Designing a helical minibinder against a Rhodoferax cystatin domain protein

The target is a cystatin domain-containing protein from Rhodoferax, possibly one domain of a larger chain.

Target sequence: MRNITRVRLAALAIGFALALNSHLKTAHAAELDTQALAGGWSAAGLQDEQIVKAAKFALSEQTRQSQQGLRLLAIKHARQQVVAGMNYSMNLMVQNEGKRRLVIAVVWVKPDGTMELTRWHWV

Starting binder, 68 residues: MSRERLIKLLKARKQNLEEQKKSDKEYLKELRRTVSKSERRLIRQEARQHIREFEQQIRFLERQIRKQ

Predicted starting complex, target first:
Amino acid sequence: MRNITRVRLAALAIGFALALNSHLKTAHAAELDTQALAGGWSAAGLQDEQIVKAAKFALSEQTRQSQQGLRLLAIKHARQQVVAGMNYSMNLMVQNEGKRRLVIAVVWVKPDGTMELTRWHWV
Amino acid sequence: MSRERLIKLLKARKQNLEEQKKSDKEYLKELRRTVSKSERRLIRQEARQHIREFEQQIRFLERQIRKQ
């Protein structure tokens, strides 16, 4: 079984508000929402299409790697980070061997659209 | 970006916030059965910060709409 070490906790307590500068930089509000801090983490909605896709990929990939029966019960938290592509960090409630367990998973969606499970940490 | 698009984003973000608050009620209850006390404390702090992040995003969008 692969062990994912630690989920990188974002140090972004004030980051989103600091993205604004004079003359606007011409960034759109939607782009600012996703790019508020280069390399920073920001909260994402639990039903966002990319979050749901990333969670399903994480479960599928971990199942393939570990040969364990895993079922996604819920996405409890999600954050996203602009990198080369996007990182999605998610707190997932999963069922494993009849037990409810919390996982912190990170999925990297690369610029070409392919996905990689980069962290899987059983809490 | 148009005022209309900003208003749509604000509405969606407010909806995200309400969904997250609702989900957190069950999440924090589940933590008592799922993780250790020390991890539970940290995750509760993270959950509060997560809500504040949504609130900050909402205030930012409200300011942008006023500037339009």

The site spans a face of the target's sheet, including Lys76, His77, Arg79, Asn91, Met93, Arg100 and Leu102, and a neighboring loop from Ala43 to Leu46. The binder lays two helices across it. All structures and changes in binding described here are computed, not measured.

1. The first design makes L6Q and R13Y in the binder's first helix. Leu6 has no lasting target contact, and Arg13 only grazes target Ala43. In this variant, the binder's predicted hold is much weaker. Neither new side chain settles on the target, and the binder shifts, losing packing on target Leu102 and a hydrogen bond to the Ala43 backbone. The damage seems indirect, and neither change is carried forward.

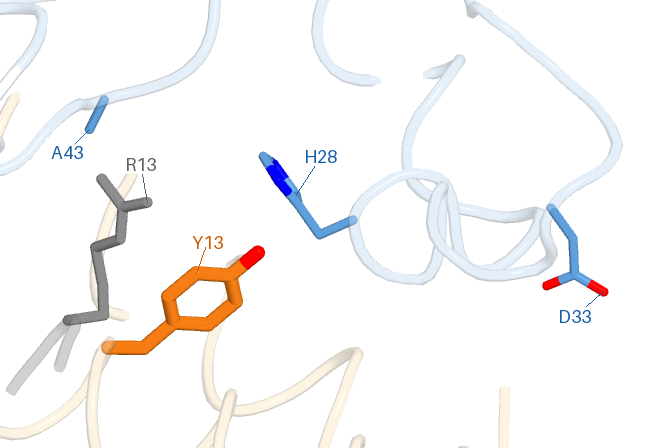
R13Y near target His28, Asp33 and Ala43, with the old side chain gray, the new one orange and the target's residues blue. Throughout, dashed lines are the polar contacts of just the one model drawn; a bond that most other predictions lack is treated as absent in the text.

2. Next come Y27I and F54L. Binder Tyr27 lies against target Lys76, His77 and Leu102 and hydrogen-bonds to Asn91, while binder Phe54 rests on target Ala43 and Ala44. Introducing the pair is predicted to lower binding sharply. The binder can no longer be placed reliably. Both changes replace a broad ring with a smaller branched side chain, which probably covers these surfaces less well.

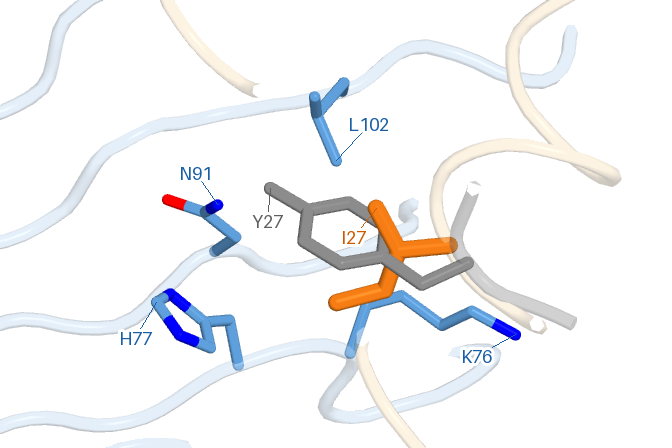
Y27I with target Lys76, His77, Asn91 and Leu102.

3. L9N alters a binder leucine with no regular target contact, and T34W a threonine that sits against target Met93, Arg101 and Leu102. The computed outcome for engagement is a large loss. No dependable arrangement emerges. Tryptophan may be too bulky here, or asparagine, a poor helix former, may unsettle the first helix.

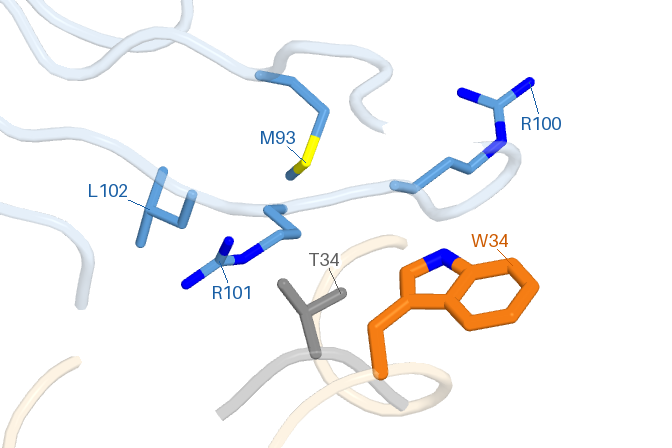
T34W, overlaid on the earlier pose, with target Met93, Arg100, Arg101 and Leu102.

4. The second helix is changed by E46Q and H50M. Binder Glu46 forms a salt bridge with target Arg79; His50 touches target Ala43, His77 and Arg79 and hydrogen-bonds to the Ala78 backbone. What follows for predicted binding is essentially no net effect. In a shifted pose, Gln46 only brushes His77 and Arg79, while Met50 keeps the histidine's packing without its hydrogen bond. Both polar links therefore look dispensable, provided the packing survives. The starting binder remains the best design so far.

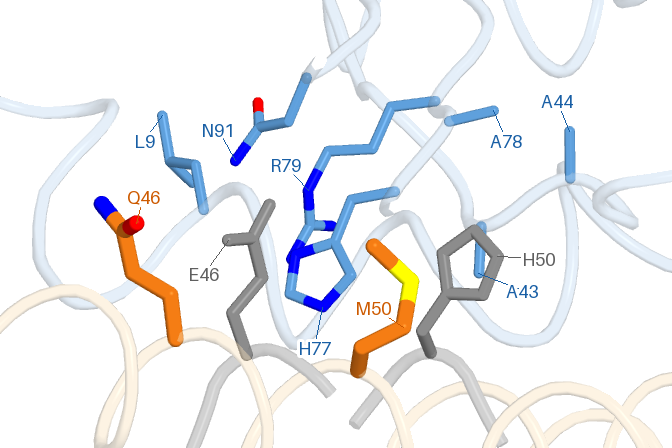
H50M and E46Q with target Ala43, His77, Ala78 and Arg79 among the surrounding residues.

5. L31I and I43E affect the margin of the interface, where binder Leu31 and Ile43 both skim target Leu102, and Ile43 also skims Val123. With these changes, the modelled complex seems far more loosely bound. Its geometry is uncertain. Such light contacts hardly explain the loss, though the original residues may help hold the binder's helices together, and a charge would suit that greasy setting poorly.

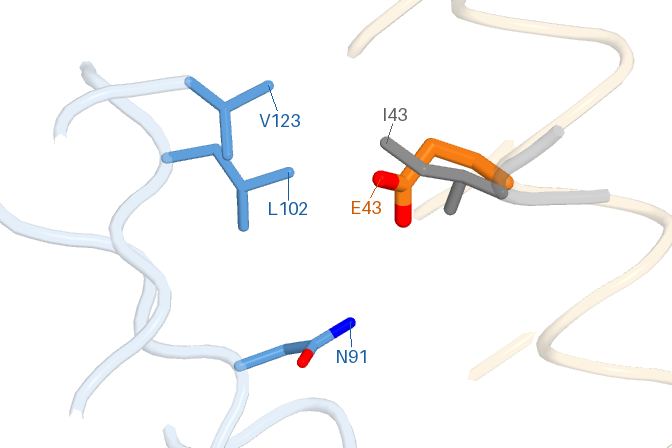
I43E, overlaid on the earlier pose, with target Asn91, Leu102 and Val123.

6. A47L enlarges a binder alanine that just reaches target His77, and F54M replaces the ring lying on target Ala43 and Ala44. In this variant, the binder's hold is expected to be much weaker. No well-defined complex results. Position 54 has now fared badly with both leucine and methionine, suggesting a need for the flat ring, although a second change clouds each case.

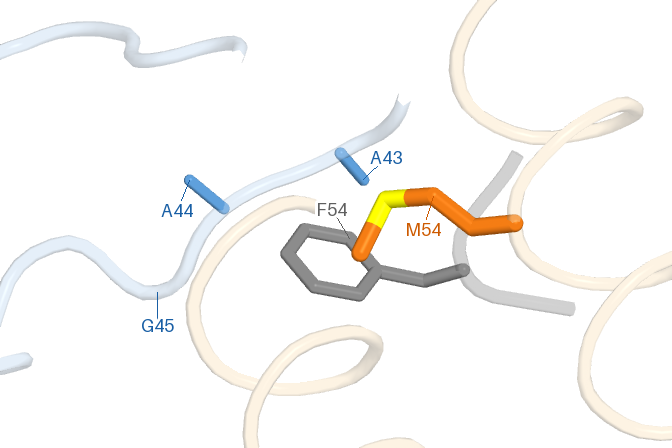
F54M with target Ala43, Ala44 and Gly45.

7. This design combines N16A and Q57R. Binder Asn16 sits against target Gly45, and binder Gln57 against target Phe16. Introducing both is predicted to lower binding greatly. The binder's position is left unresolved. Alanine may be too short to reach the glycine, or the long, charged arginine may disturb the second helix's seating.

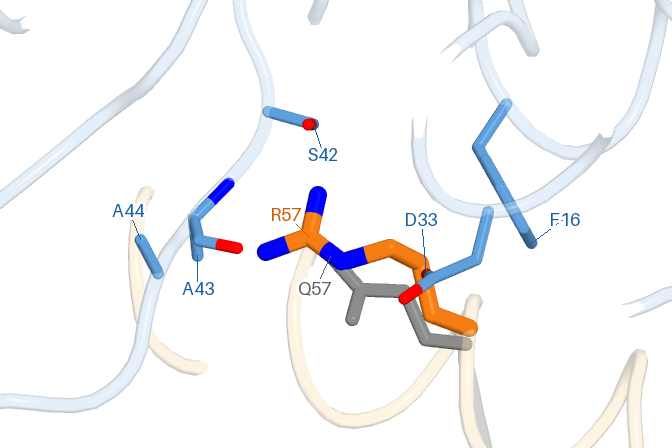
Q57R, overlaid on the earlier pose, with target Phe16, Asp33, Ser42, Ala43 and Ala44.

8. Q20K and H50F both lie at the center. Binder Gln20 touches target Leu46 and hydrogen-bonds to the Lys76 backbone, and His50 nestles among target Ala43, His77 and Arg79. The predicted outcome for engagement is a heavy loss. There is no trustworthy pose to inspect. Lysine replaces a neutral amide with positive charge beside a basic patch, and phenylalanine may fit less easily than the flexible methionine tolerated earlier.

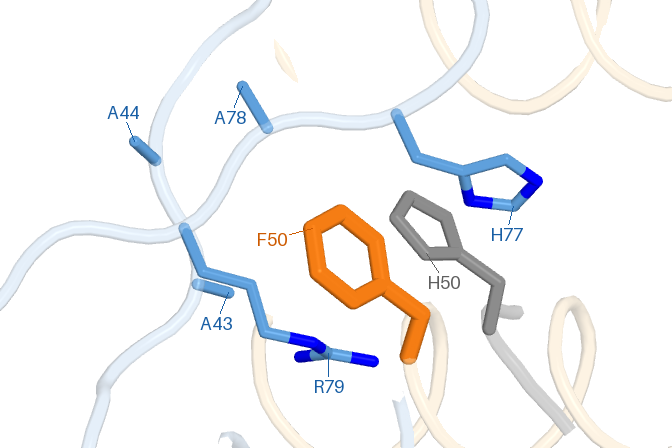
H50F with target Ala43, Ala44, His77, Ala78 and Arg79.

9. The binder is changed by R13H and Q64E, at an arginine that grazes target Ala43 and a glutamine with no persistent contact. What follows for computed binding is severe impairment. The pose moves: His13 meets target Ala36 and hydrogen-bonds to its backbone, Glu64 touches target Leu32, and the binder's N-terminal end picks up Leu32 and Asp33, including a salt bridge from Arg5. Binder Thr34, however, leaves target Met93. New peripheral contacts apparently do not make up for altered seating on the sheet.

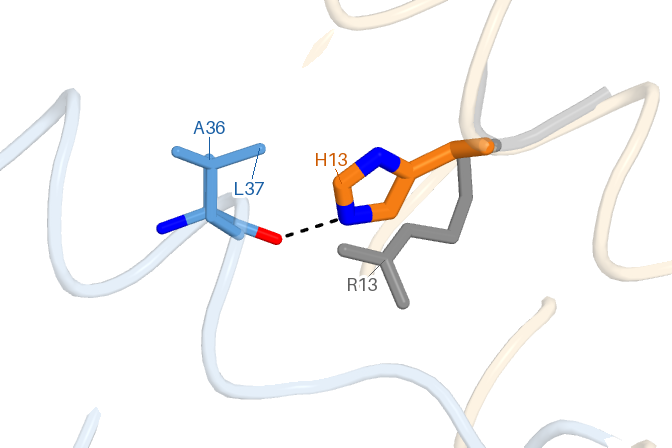
R13H, with the old binder overlaid on the new pose, beside target Ala36 and Leu37.

10. Q56K and Q57R put adjacent positive charges on the second helix, where Gln56 has no stable partner and Gln57 touches target Phe16. With this pair, the predicted complex seems much more loosely bound. Lys56 finds no partner, while Arg57 forms a salt bridge with target Asp33. The binder shifts and loses packing on target Met93 and Leu102, which plausibly costs more than the salt bridge returns.

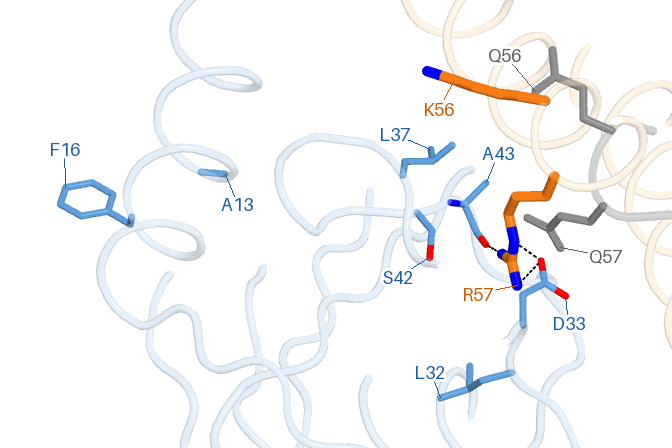
Q57R and Q56K with target residues including Phe16, Leu32, Asp33 and Ala43.

11. Y27F removes the hydroxyl from the binder tyrosine that hydrogen-bonds to target Asn91, and Q64E again alters a glutamine with no settled contact. In this variant, the binder's modelled hold is far weaker. Its placement is unreliable. Isoleucine and phenylalanine at 27 both lack the hydroxyl, so that bond may matter, but Q64E also appeared in design 9 and could be responsible.

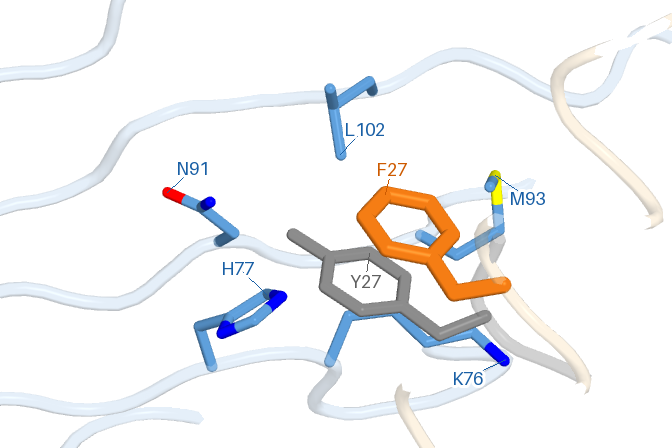
Y27F with target Lys76, His77, Asn91, Met93 and Leu102.

12. L6V and Q56K change two binder residues that make no sustained contact with the target. Introducing them is expected to lower binding substantially. No convincing docked arrangement is found. The contacts offer no explanation, though valine is less comfortable in a helix than leucine.

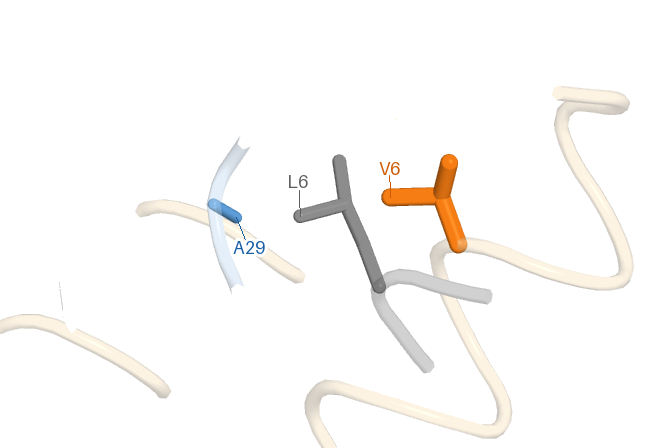
L6V, overlaid on the earlier pose, near target Ala29.

13. T34L replaces the binder threonine on target Met93, Arg101 and Leu102. E53D shortens a binder glutamate that hydrogen-bonds to the target's Ala43 backbone and pairs with Arg79. The computed outcome for engagement is an improvement. In a shifted pose, Leu34 lies on Met93 and Arg100. Asp53 gives up the salt bridge but keeps the backbone bond and fits against target Leu12, Ser42 and Ala43. Binder Val35 leaves Leu102, and His50 stops packing on Arg79. Leucine probably suits the methionine and the arginine's aliphatic stem, while aspartate may allow a closer approach to the loop; their contributions cannot be separated. Both changes carry forward in the best design so far.

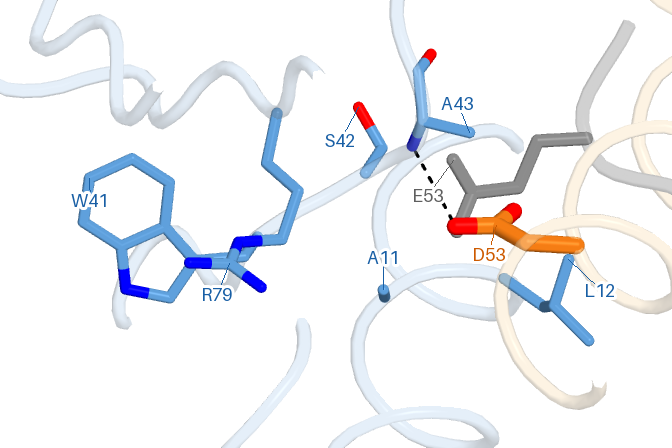
E53D with target residues including Leu12, Ser42, Ala43 and Arg79.

14. That design is changed by V35W and F60L. Val35, in the binder's connecting loop, touches target Val123, and Phe60 by now has no steady partner. What follows for predicted binding is marked impairment. Trp35 reaches both Leu102 and Val123 on the target, while Leu60 stays free. As the pose shifts, binder His50 regains target Arg79 but Leu34 loses Arg100. The large indole may be displacing the end of the first helix.

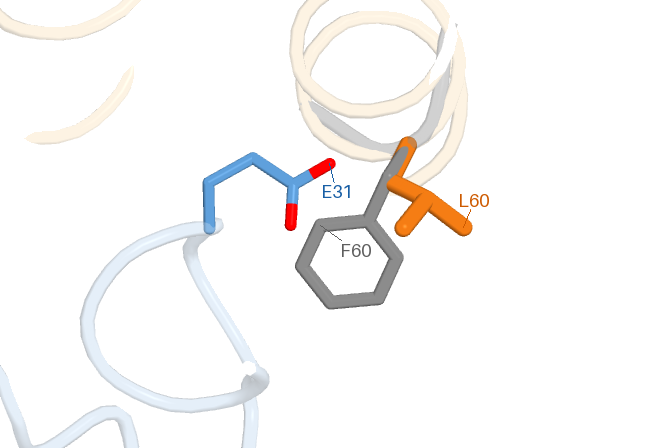
F60L, with the old binder overlaid on the new pose, near target Glu31.

15. R5E and E19D go into the first helix of design 13. Arg5 has no lasting target contact, and Glu19 only brushes target Gln47. With these changes, the modelled complex seems more tightly bound. Glu5 remains unengaged, and Asp19 just grazes target Leu46 and Gln47. The pose adjusts so that binder His50 lies against target Leu37 and Arg79, exchanging its hydrogen bond to the Ala78 backbone for one to Arg79. The gain looks indirect, perhaps helped by a less positive binder facing a basic site. This becomes the best design so far, and both changes are kept.

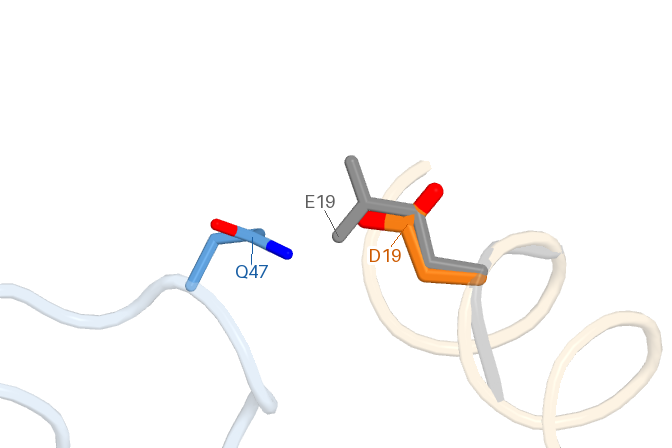
E19D, with the old binder overlaid on the new pose, beside target Gln47.

16. L9K and E39L follow, at a binder leucine with no regular target contact and a glutamate that skims target Val123. In this variant, the binder's predicted hold is much weaker. The complex is poorly defined, and lost contacts do not account for it. Both polar replacements of Leu9 have accompanied large losses, hinting at a role in the binder's own fold.

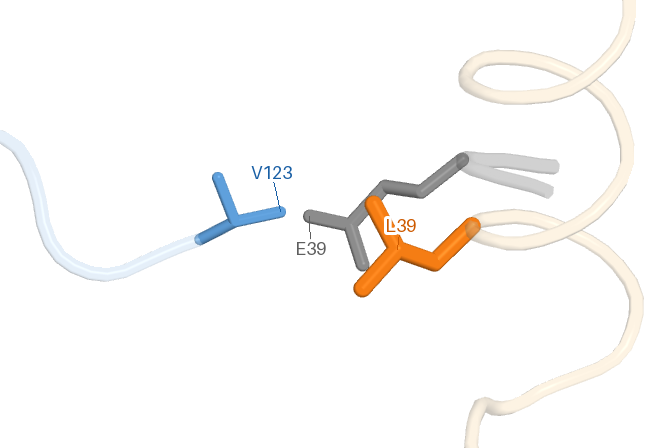
E39L, overlaid on the earlier pose, beside target Val123.

17. R13T changes a binder arginine that now lightly touches target Ala13, and L34K the leucine on target Met93 and Arg100. Introducing the two is predicted to lower binding steeply. The binder finds no reliable seat. Lysine would put positive charge beside Arg100 in place of nonpolar packing, though every design that replaces Arg13 has also fared badly.

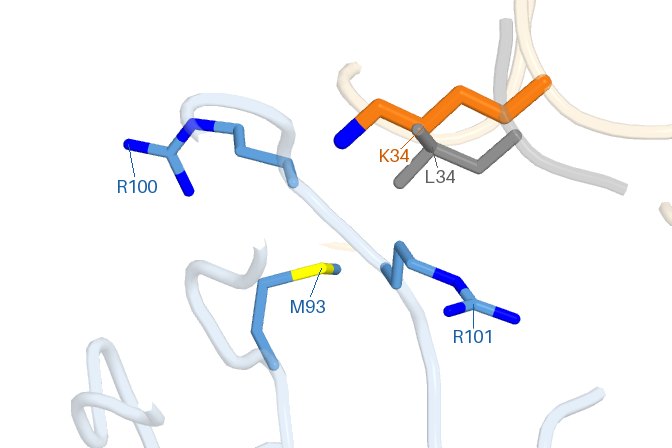
L34K, overlaid on the earlier pose, with target Met93, Arg100 and Arg101.

18. N16Q lengthens the binder asparagine on target Gly45. D53S trims the aspartate that now rests on target Leu37 and Ala43 and hydrogen-bonds to the Ala43 backbone. The computed outcome for engagement is a loss, though a more moderate one. Gln16 keeps Gly45 and adds a hydrogen bond to target Asp48; Ser53 keeps the backbone bond but lets go of Leu37. In the shifted pose, binder His50 recovers its bond to target Ala78, while Glu30 slips off target Met93. Thinner packing may outweigh the added hydrogen bonds.

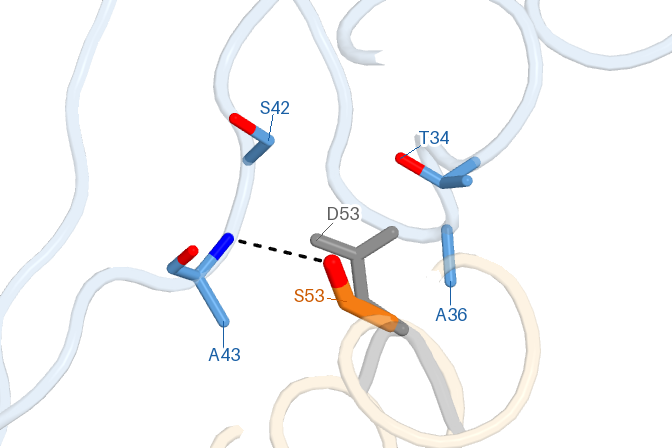
D53S, with the old binder overlaid on the new pose, among target Thr34, Ala36, Ser42 and Ala43.

The best overall is design 15, carrying R5E, E19D, T34L and E53D. It is predicted to bind far better than the starting binder, with a confidently modelled interface.

Final sequence: MSREELIKLLKARKQNLEDQKKSDKEYLKELRRLVSKSERRLIRQEARQHIRDFEQQIRFLERQIRKQ

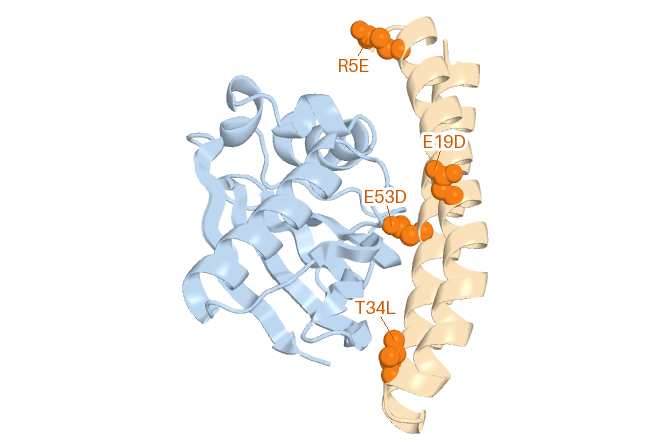
The final complex, with the target pale blue, the binder pale orange and the side chains that differ from the start as orange spheres.

Since every change came paired, the preferences at single positions are inferences. On the sheet, the predictions favor tyrosine at binder position 27, covering target Lys76, His77, Met93 and Leu102 and hydrogen-bonding to Asn91, and a medium-sized nonpolar leucine at 34 against Met93 and Arg100. Polar binder residues complete this face: Gln20 bonds to the target's Lys76 backbone, Asp24 to His77, and Glu30 pairs with Lys76 and Arg100.

Along the target's loop, the predictions favor binder Asn16 on Gly45, the flat ring of Phe54 on Ala43 and Ala44, and Asp53 and Gln57 hydrogen-bonding to the Ala43 backbone. Binder position 50 spans loop and sheet with histidine, although methionine seems tolerated.

They disfavor added positive charge at binder positions 20, 34, 56 and 57, tryptophan at 34 or 35, and peripheral contacts gained at the expense of packing around target Met93 and Arg100. Binder residues with little target contact, such as Leu6, Leu9 and Arg13, should not be assumed free to change.